# Reading a minibinder's interface with a GrpB family protein

The target, a GrpB family protein: MKSDIITIEAYNPKWKESFQQLKEVIGSKLGDLILRVEHVGSTSVEGLSAKPLIDLDVVIPNRKVLPEVIEKLSEIGYLHVGDQGIKGREAFKRANSAVPLDEKHTMWMAHHLYVCTEDNEELKRHLAFRDYLRANPDTCLAYEKLKHELAGTSPDRDAYTDGKEAFVLSILQKALK

The starting minibinder, 79 residues long: MKRFSMVDDGWGWTDEEMIELLERHLKKLFEKIKEFAKEGKLDSEEGLRAFRAFGVLLALFVEFLIEYEKRRKEDKKKQ

Predicted complex (target, then binder):
Amino acid sequence: MKSDIITIEAYNPKWKESFQQLKEVIGSKLGDLILRVEHVGSTSVEGLSAKPLIDLDVVIPNRKVLPEVIEKLSEIGYLHVGDQGIKGREAFKRANSAVPLDEKHTMWMAHHLYVCTEDNEELKRHLAFRDYLRANPDTCLAYEKLKHELAGTSPDRDAYTDGKEAFVLSILQKALK
Amino acid sequence: MKRFSMVDDGWGWTDEEMIELLERHLKKLFEKIKEFAKEGKLDSEEGLRAFRAFGVLLALFVEFLIEYEKRRKEDKKKQ
């Protein structure tokens, strides 16, 4: 049975180190096609318990470079899957933990790779969410408590994700006003 | 699916879904390579990128299938 077990772990400083190593490989491959690589999601917030899964947003200046970005990411093992219903955010999957392929044959921490244009509304939401939690420890603690409660009570990952929605929306409303 | 919750979540695919994704990308790249060859453009920048991506994904596909078969055999022994 392939159902996911929802595991929340205490913040691990190695998450930041893993992000930086991923950023170096991806950034070196993509070069001047991209503006930057952002660490987003819960693992980007120091002290926040989270699933040990890094979320990365590759920021491009516009969609004109996207076909070449997709091809170069394929050369290091990333599989483009489209926007998955989120306009302007392109998602990528990996076949195994050896992706992105590098000369050192690194085995990588679990991560999701997204490509967003600089003016993309979803990118703005990712950054606002991260930045708000970084600046608001009481909100961060409340979110952590909610995640632990949901991990213990949710029958599957969809229920876990749905249970977080109202809290995530409330954070975004505060962060983007 | 609620789009706003995607700011903090992502879930893995099943082995079968990953096999299908790899097959789809390999077929697409193979057709691109054939088109470039027919146009005499296989040695272009675009043709070479398609060829390199195909080689990388093919290697990943074979490695994935080997591990998938090992897991299936181990699961049968535990039953």

The binder's two helices lie against a target helix carrying E71, S74 and E75, and against the neighboring strand, L79 to V81. The binder's N-terminal loop initially reaches farther, to target residues including I86, F129 and L169. Nothing here has been measured: every structure and outcome is a computed prediction.

Each mutant is compared with the reference, the best design so far. Edited positions always belong to the binder.

## The target's acidic helix

Q: What happens to predicted binding if we go with R to K at position 49?

A: It gets weaker. Binder R49 forms a salt bridge with target E71 and rests against E75, while lysine only grazes them. Binder K32 also loses its bridge to target E71. The charge is unchanged, so arginine's longer reach and broad tip probably matter. The starting design remains the reference.

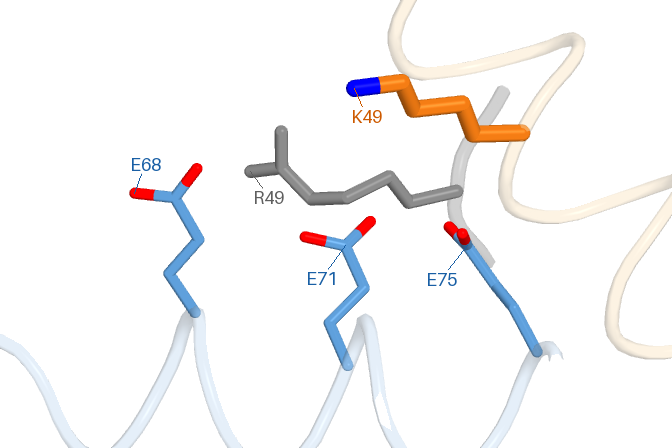
R to K at position 49, with the old side chain in gray, the new one in orange, and target E68, E71 and E75 in blue. Here and below, any dashes link polar atoms that lie close in one sampled model; the text counts only contacts that most of the models share.

## The N-terminal loop and the helices behind it

Q: After F to K at position 4 and K to Y at position 28, does predicted binding go down?

A: No, it goes up a great deal. The pose shifts, and binder position 4 trades target L169 for N96 and A98. Binder V7 leaves target F129 for N96 and S97, and binder D9 meets target R94. Binder position 28 has no lasting contact before or after. Lysine may favor the loop's more polar setting, but neither edit is tested alone. Both are carried forward in the new reference.

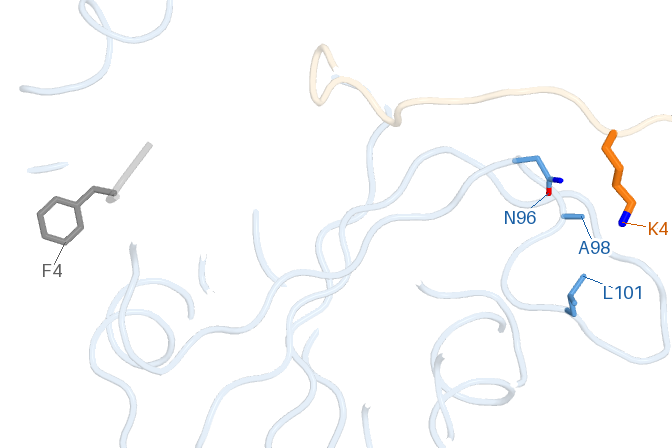
F to K at position 4 near target N96, A98 and L101, with the old binder laid onto the new pose.

Q: If the binder carried V to F at position 7, would its predicted binding get stronger?

A: No, it would stay about the same. Binder V7 touches target R94, N96 and S97, whereas phenylalanine keeps only N96. Binder D9 also loses its salt bridge to target R94. The contacts do not explain why these losses cost so little. Valine stays.

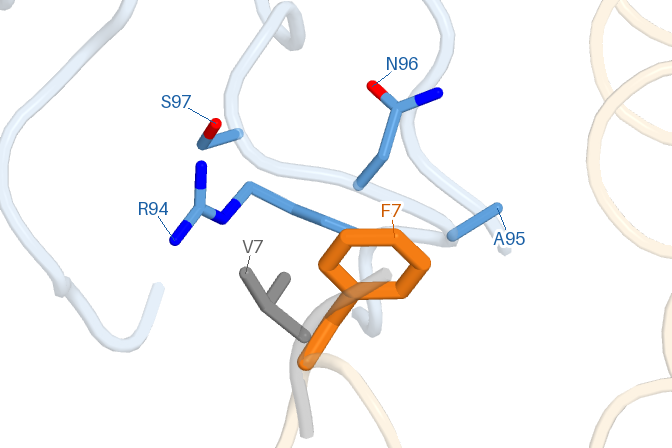
V to F at position 7, beside target R94, A95, N96 and S97.

Q: With D to W at position 9 and L to Q at position 60, is the mutant predicted to be stronger or weaker than the reference?

A: Much weaker. Binder D9 pairs with target R94 and hydrogen-bonds with H111 and H112. Tryptophan has no charge to offer, and in a shifted pose it lies against target D55 and H126. Meanwhile, polar glutamine gives up the packing of binder L60 on target G77 and V99. Either loss could be responsible, and neither edit is kept.

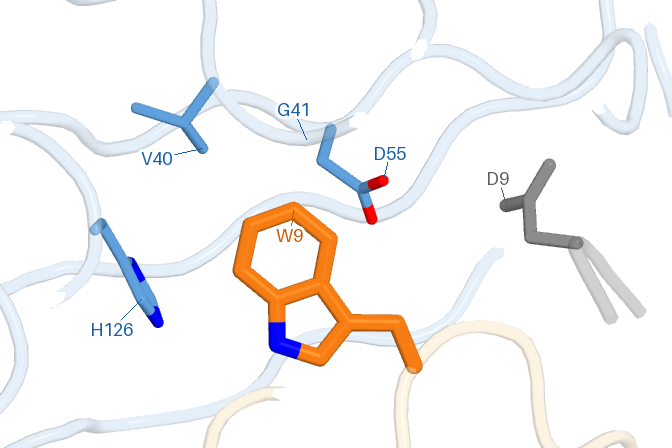
D to W at position 9 near target V40, G41, D55 and H126, with the old binder laid onto the new pose.

Q: Would you expect S to Y at position 5 to loosen the binder's hold?

A: No, the predicted hold is essentially unchanged. Binder S5 makes a backbone-to-backbone hydrogen bond with target S97, while tyrosine finds no steady partner. That bond appears dispensable, but the ring brings no benefit, so serine remains.

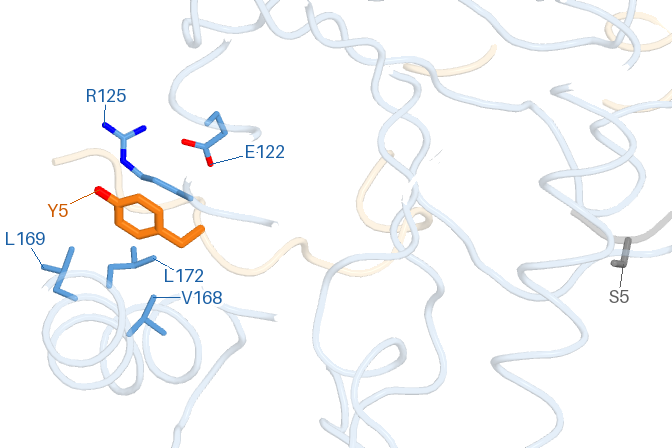
S to Y at position 5 with target E122, R125, V168, L169 and L172, the old binder overlaid on the new pose.

Q: Would I regret ordering W to L at position 11 together with H to W at position 25?

A: Probably; predicted binding gets worse. Binder W11 lies against target K93, H112 and Y114, and the smaller leucine retains only K93. Binder W25 keeps histidine's contacts with target L79 and H80 and adds I70 and S74. Losing the loop's ring may outweigh that gain, or bulk at position 25 may itself be costly. Both edits are dropped.

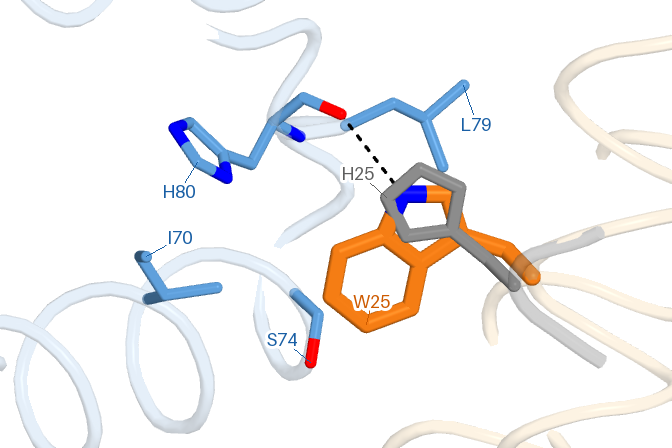
H to W at position 25, beside target I70, S74, L79 and H80.

Q: What happens with K to D at position 4 plus R to K at position 49?

A: Predicted binding gets far weaker. The pose shifts: binder D4 pairs with target R125 and touches L169, while binder V7 leaves target N96 and S97. Binder K49 loses arginine's bridges to target E68 and E71 and sits near the like charge of K72. This lysine edit already hurts the starting design, though the charge reversal in the loop may add to the damage. The reference stands.

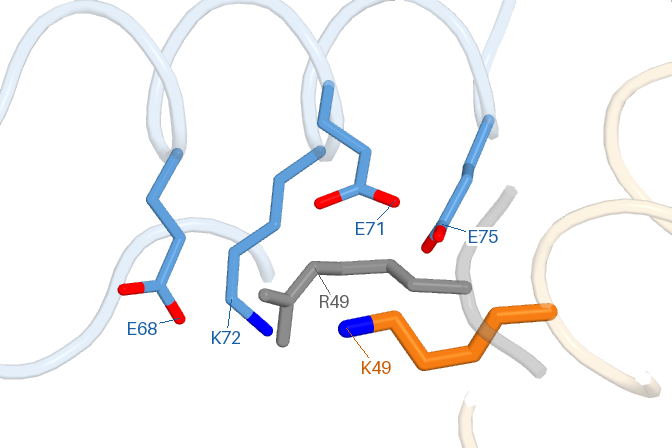
R to K at position 49, beside target E68, E71, K72 and E75.

## The binder's helical face

Q: After L to E at position 22, does predicted binding go down?

A: Yes, sharply. Binder L22 sits against target L79, a hydrophobic side chain that binder L21 and L57 also touch. The mutant cannot be placed reliably, so its contacts are unknown. A likely cause is the cost of pushing a charge into this greasy cluster. Leucine stays.

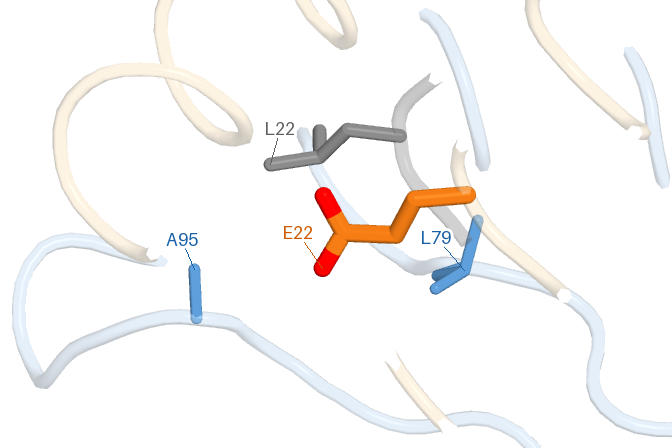
L to E at position 22, beside target L79 and A95.

Q: If the binder carried A to N at position 53 and V to T at position 56, would it be expected to bind more strongly?

A: No, it is predicted to weaken. Binder A53 fits against target S74 and E75, and asparagine keeps only E75. Binder V56 leans on target E75 and L101, which threonine merely brushes. Binder R49 also loses its bridge to target E68. Added polarity may suit this close-packed face poorly, but the edits cannot be judged separately. Neither is retained.

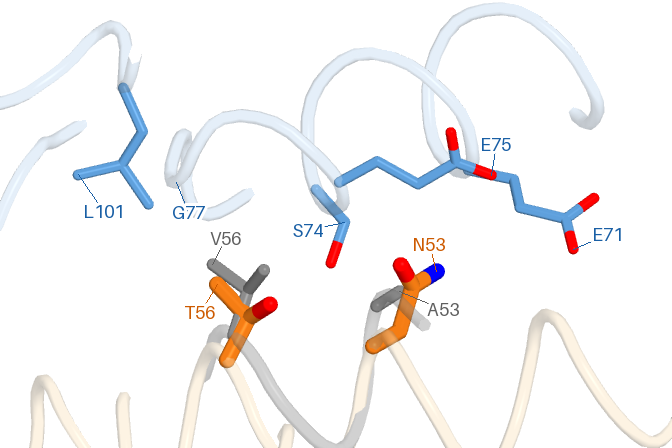
A to N at position 53 and V to T at position 56, with target E71, S74, E75, G77 and L101.

Q: Which better describes the mutant with R to Y at position 49: a stronger predicted binder or a weaker one?

A: A far weaker one. Binder R49 lies among target E68, E71, K72 and E75, forming salt bridges with E68 and E71. Tyrosine is large but neutral, and the mutant has no dependable pose. Bulk apparently cannot replace those charge pairs, so arginine stays.

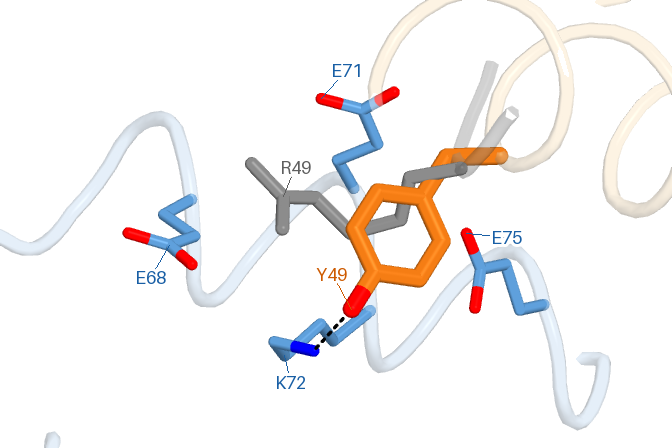
R to Y at position 49, with target E68, E71, K72 and E75.

Q: Would you expect R to D at position 49 to loosen the hold?

A: Yes, the predicted hold loosens greatly, and no trustworthy arrangement emerges. A short, negative side chain would face target E68, E71 and E75, plausibly turning attraction into repulsion. The edit is discarded.

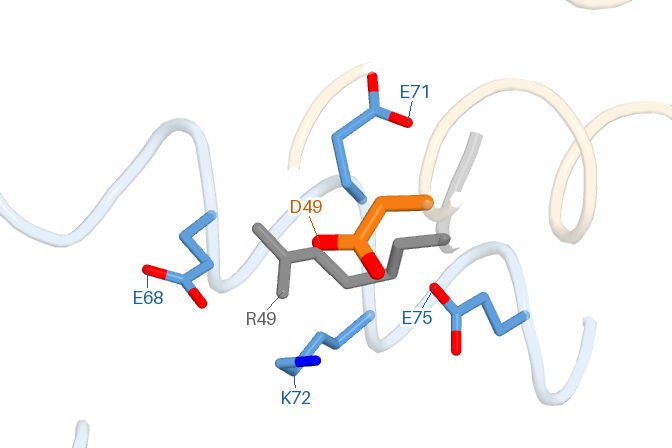
R to D at position 49, with target E68, E71, K72 and E75.

Q: Is H to M at position 25 with V to I at position 56 a mutant I'd regret ordering?

A: Probably; computed binding is much worse. In the reference, binder H25 hydrogen-bonds to the backbone of target H80, and binder V56 touches target E75 and L101. Methionine cannot replace that polar interaction, and isoleucine might crowd its neighbors. With the mutant's placement uncertain, both explanations are guesses. Neither edit goes forward.

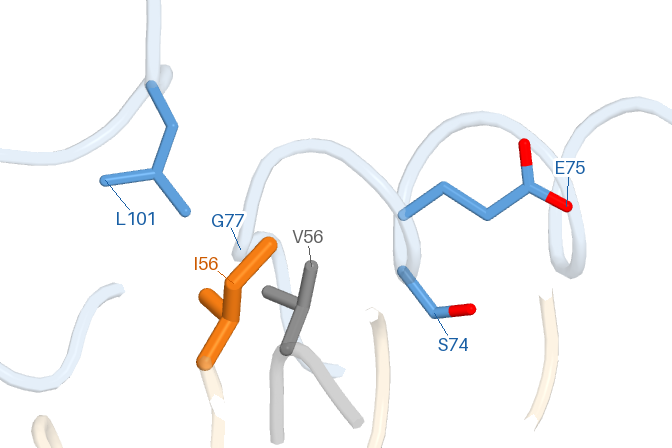
V to I at position 56, beside target S74, E75, G77 and L101.

## The binder's N-terminal tip

Q: What happens to predicted binding if we go with K to Y at position 2?

A: Nothing really; it is roughly unchanged. Neither side chain stays in touch with the target, which probably explains why swapping a charge for a ring matters so little. The reference keeps lysine.

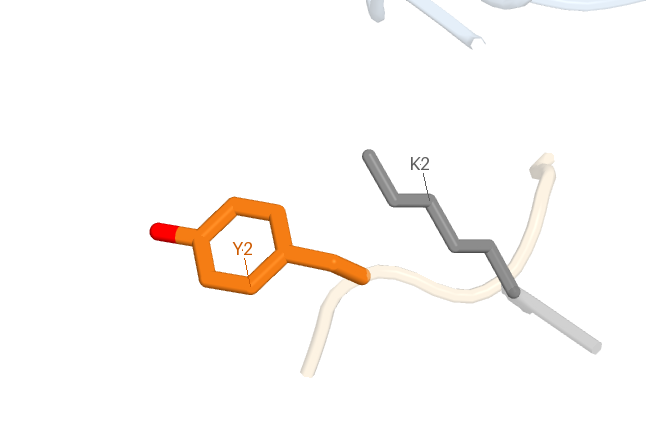
K to Y at position 2, with the old binder laid onto the new pose and no target residue close enough to draw.

## Around target E75, L79 and H80

Q: After R to K at position 52 and L to A at position 57, does predicted binding go down?

A: No, it stays about level. Binder K52 still touches target E75, but loses arginine's salt bridge and comes near target K29. Alanine gives up the contacts of binder L57 with target G77 and L79. Hydrogen bonds rearrange elsewhere: binder G10 gains one to target R157, and binder H25 switches from target H80 to S74. These changes may offset the losses. The reference is unchanged.

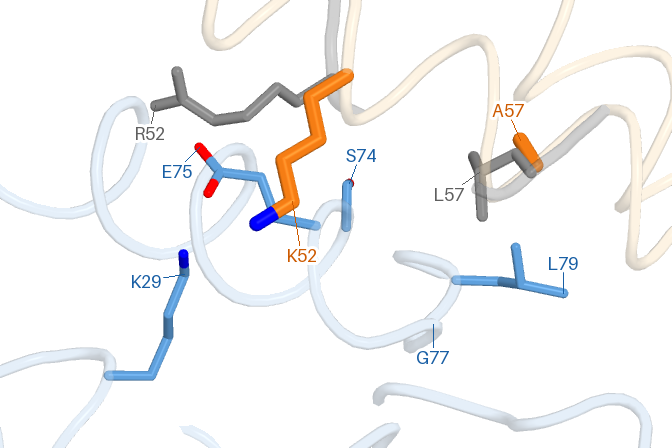
R to K at position 52 and L to A at position 57, with target K29, S74, E75, G77 and L79.

Q: If the binder carried S to A at position 5 and A to L at position 53, would its predicted binding get stronger?

A: No, it would weaken severely, leaving no reliable pose. Binder S5 bonds to target S97 through its backbone, which alanine could also do. Binder A53 sits close against target S74 and E75, where leucine may not fit. Since position 5 tolerates tyrosine, crowding at 53 is the likelier cause, though it is not isolated. Both edits are left behind.

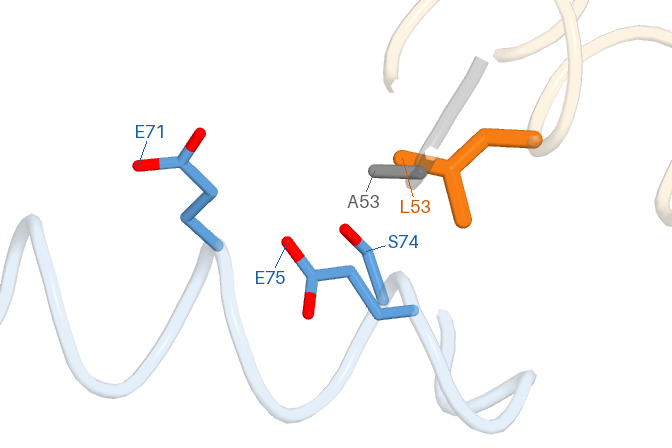
A to L at position 53, beside target E71, S74 and E75.

Q: Does H to N at position 25 give a stronger predicted binder than the reference, or a weaker one?

A: A stronger one. Asparagine preserves the hydrogen bond to the backbone of target H80 and the contact with L79. Binder R24 gains a hydrogen bond to the backbone of target V81, and binder L57 reaches target S74, although binder D9 and V56 lose some contacts. A compact polar side chain may let the helix settle better against the strand. This mutant becomes the reference.

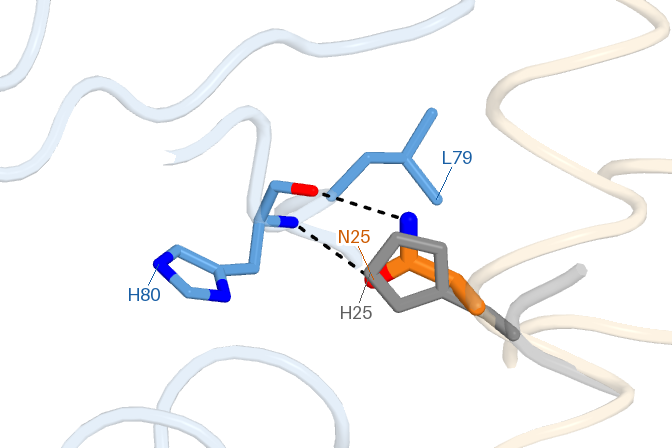
H to N at position 25, beside target L79 and H80.

Q: Would you expect L to T at position 57 to loosen the hold?

A: No, the modelled hold is about the same. Binder L57 covers target S74, G77 and L79, while threonine only skims S74 and L79. Binder L60 loses target V99, but binder K4 and S5 pick up target N96 and S97. As with alanine here, leucine's contacts seem replaceable. The edit is not adopted.

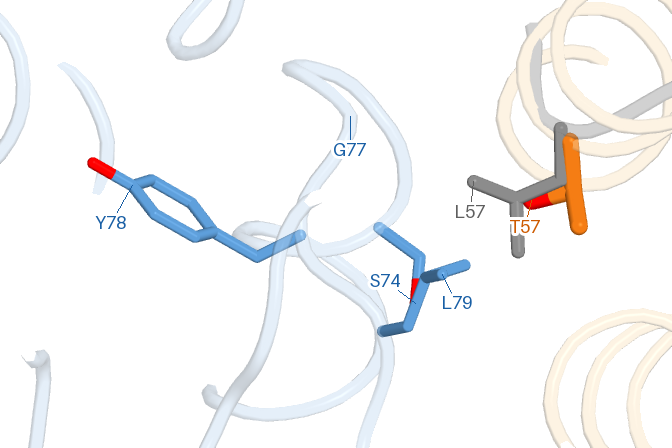
L to T at position 57, beside target S74, G77, Y78 and L79.

## The whole interface

The best design carries F to K at position 4, K to Y at position 28 and H to N at position 25. It is predicted to bind far better than the start, and its interface is modelled with confidence.

Its sequence: MKRKSMVDDGWGWTDEEMIELLERNLKYLFEKIKEFAKEGKLDSEEGLRAFRAFGVLLALFVEFLIEYEKRRKEDKKKQ

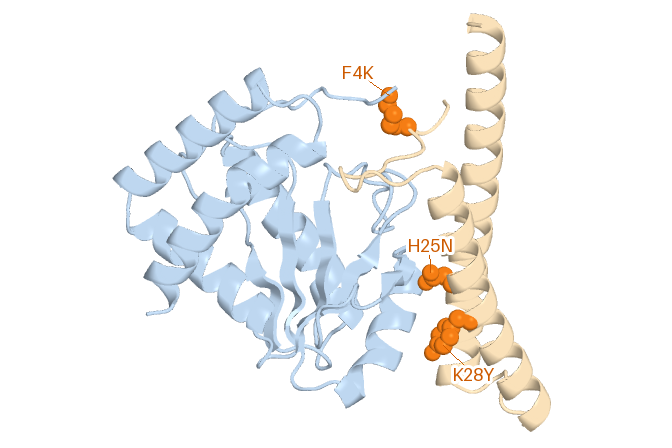
The final complex, with the target in pale blue, the binder in pale orange and the side chains that differ from the start as orange spheres.

At the target's acidic helix, the predictions favor arginine at binder position 49, bridging target E68 and E71. Along the strand, they favor hydrophobic leucine at binder position 22 against target L79, and a compact hydrogen-bonding residue, asparagine, at binder position 25 facing the backbone of target H80. Each of these preferences rests on single edits.

Paired edits give more tentative guidance. They favor a small binder A53, nonpolar V56 and L60, an acidic binder D9 beside target R94, and an aromatic binder W11 against target K93 and H112. Binder K4 and Y28 are favored together, with the loop running along target R94 to S97. Binder positions 2, 5, 7, 52 and 57 each tolerate some change.

The predictions argue against lysine, tyrosine or aspartate at binder position 49 and against a negative charge at 22. Less firmly, they discourage added bulk or polarity at 53 and 56, where the binder lies close against the target's helix.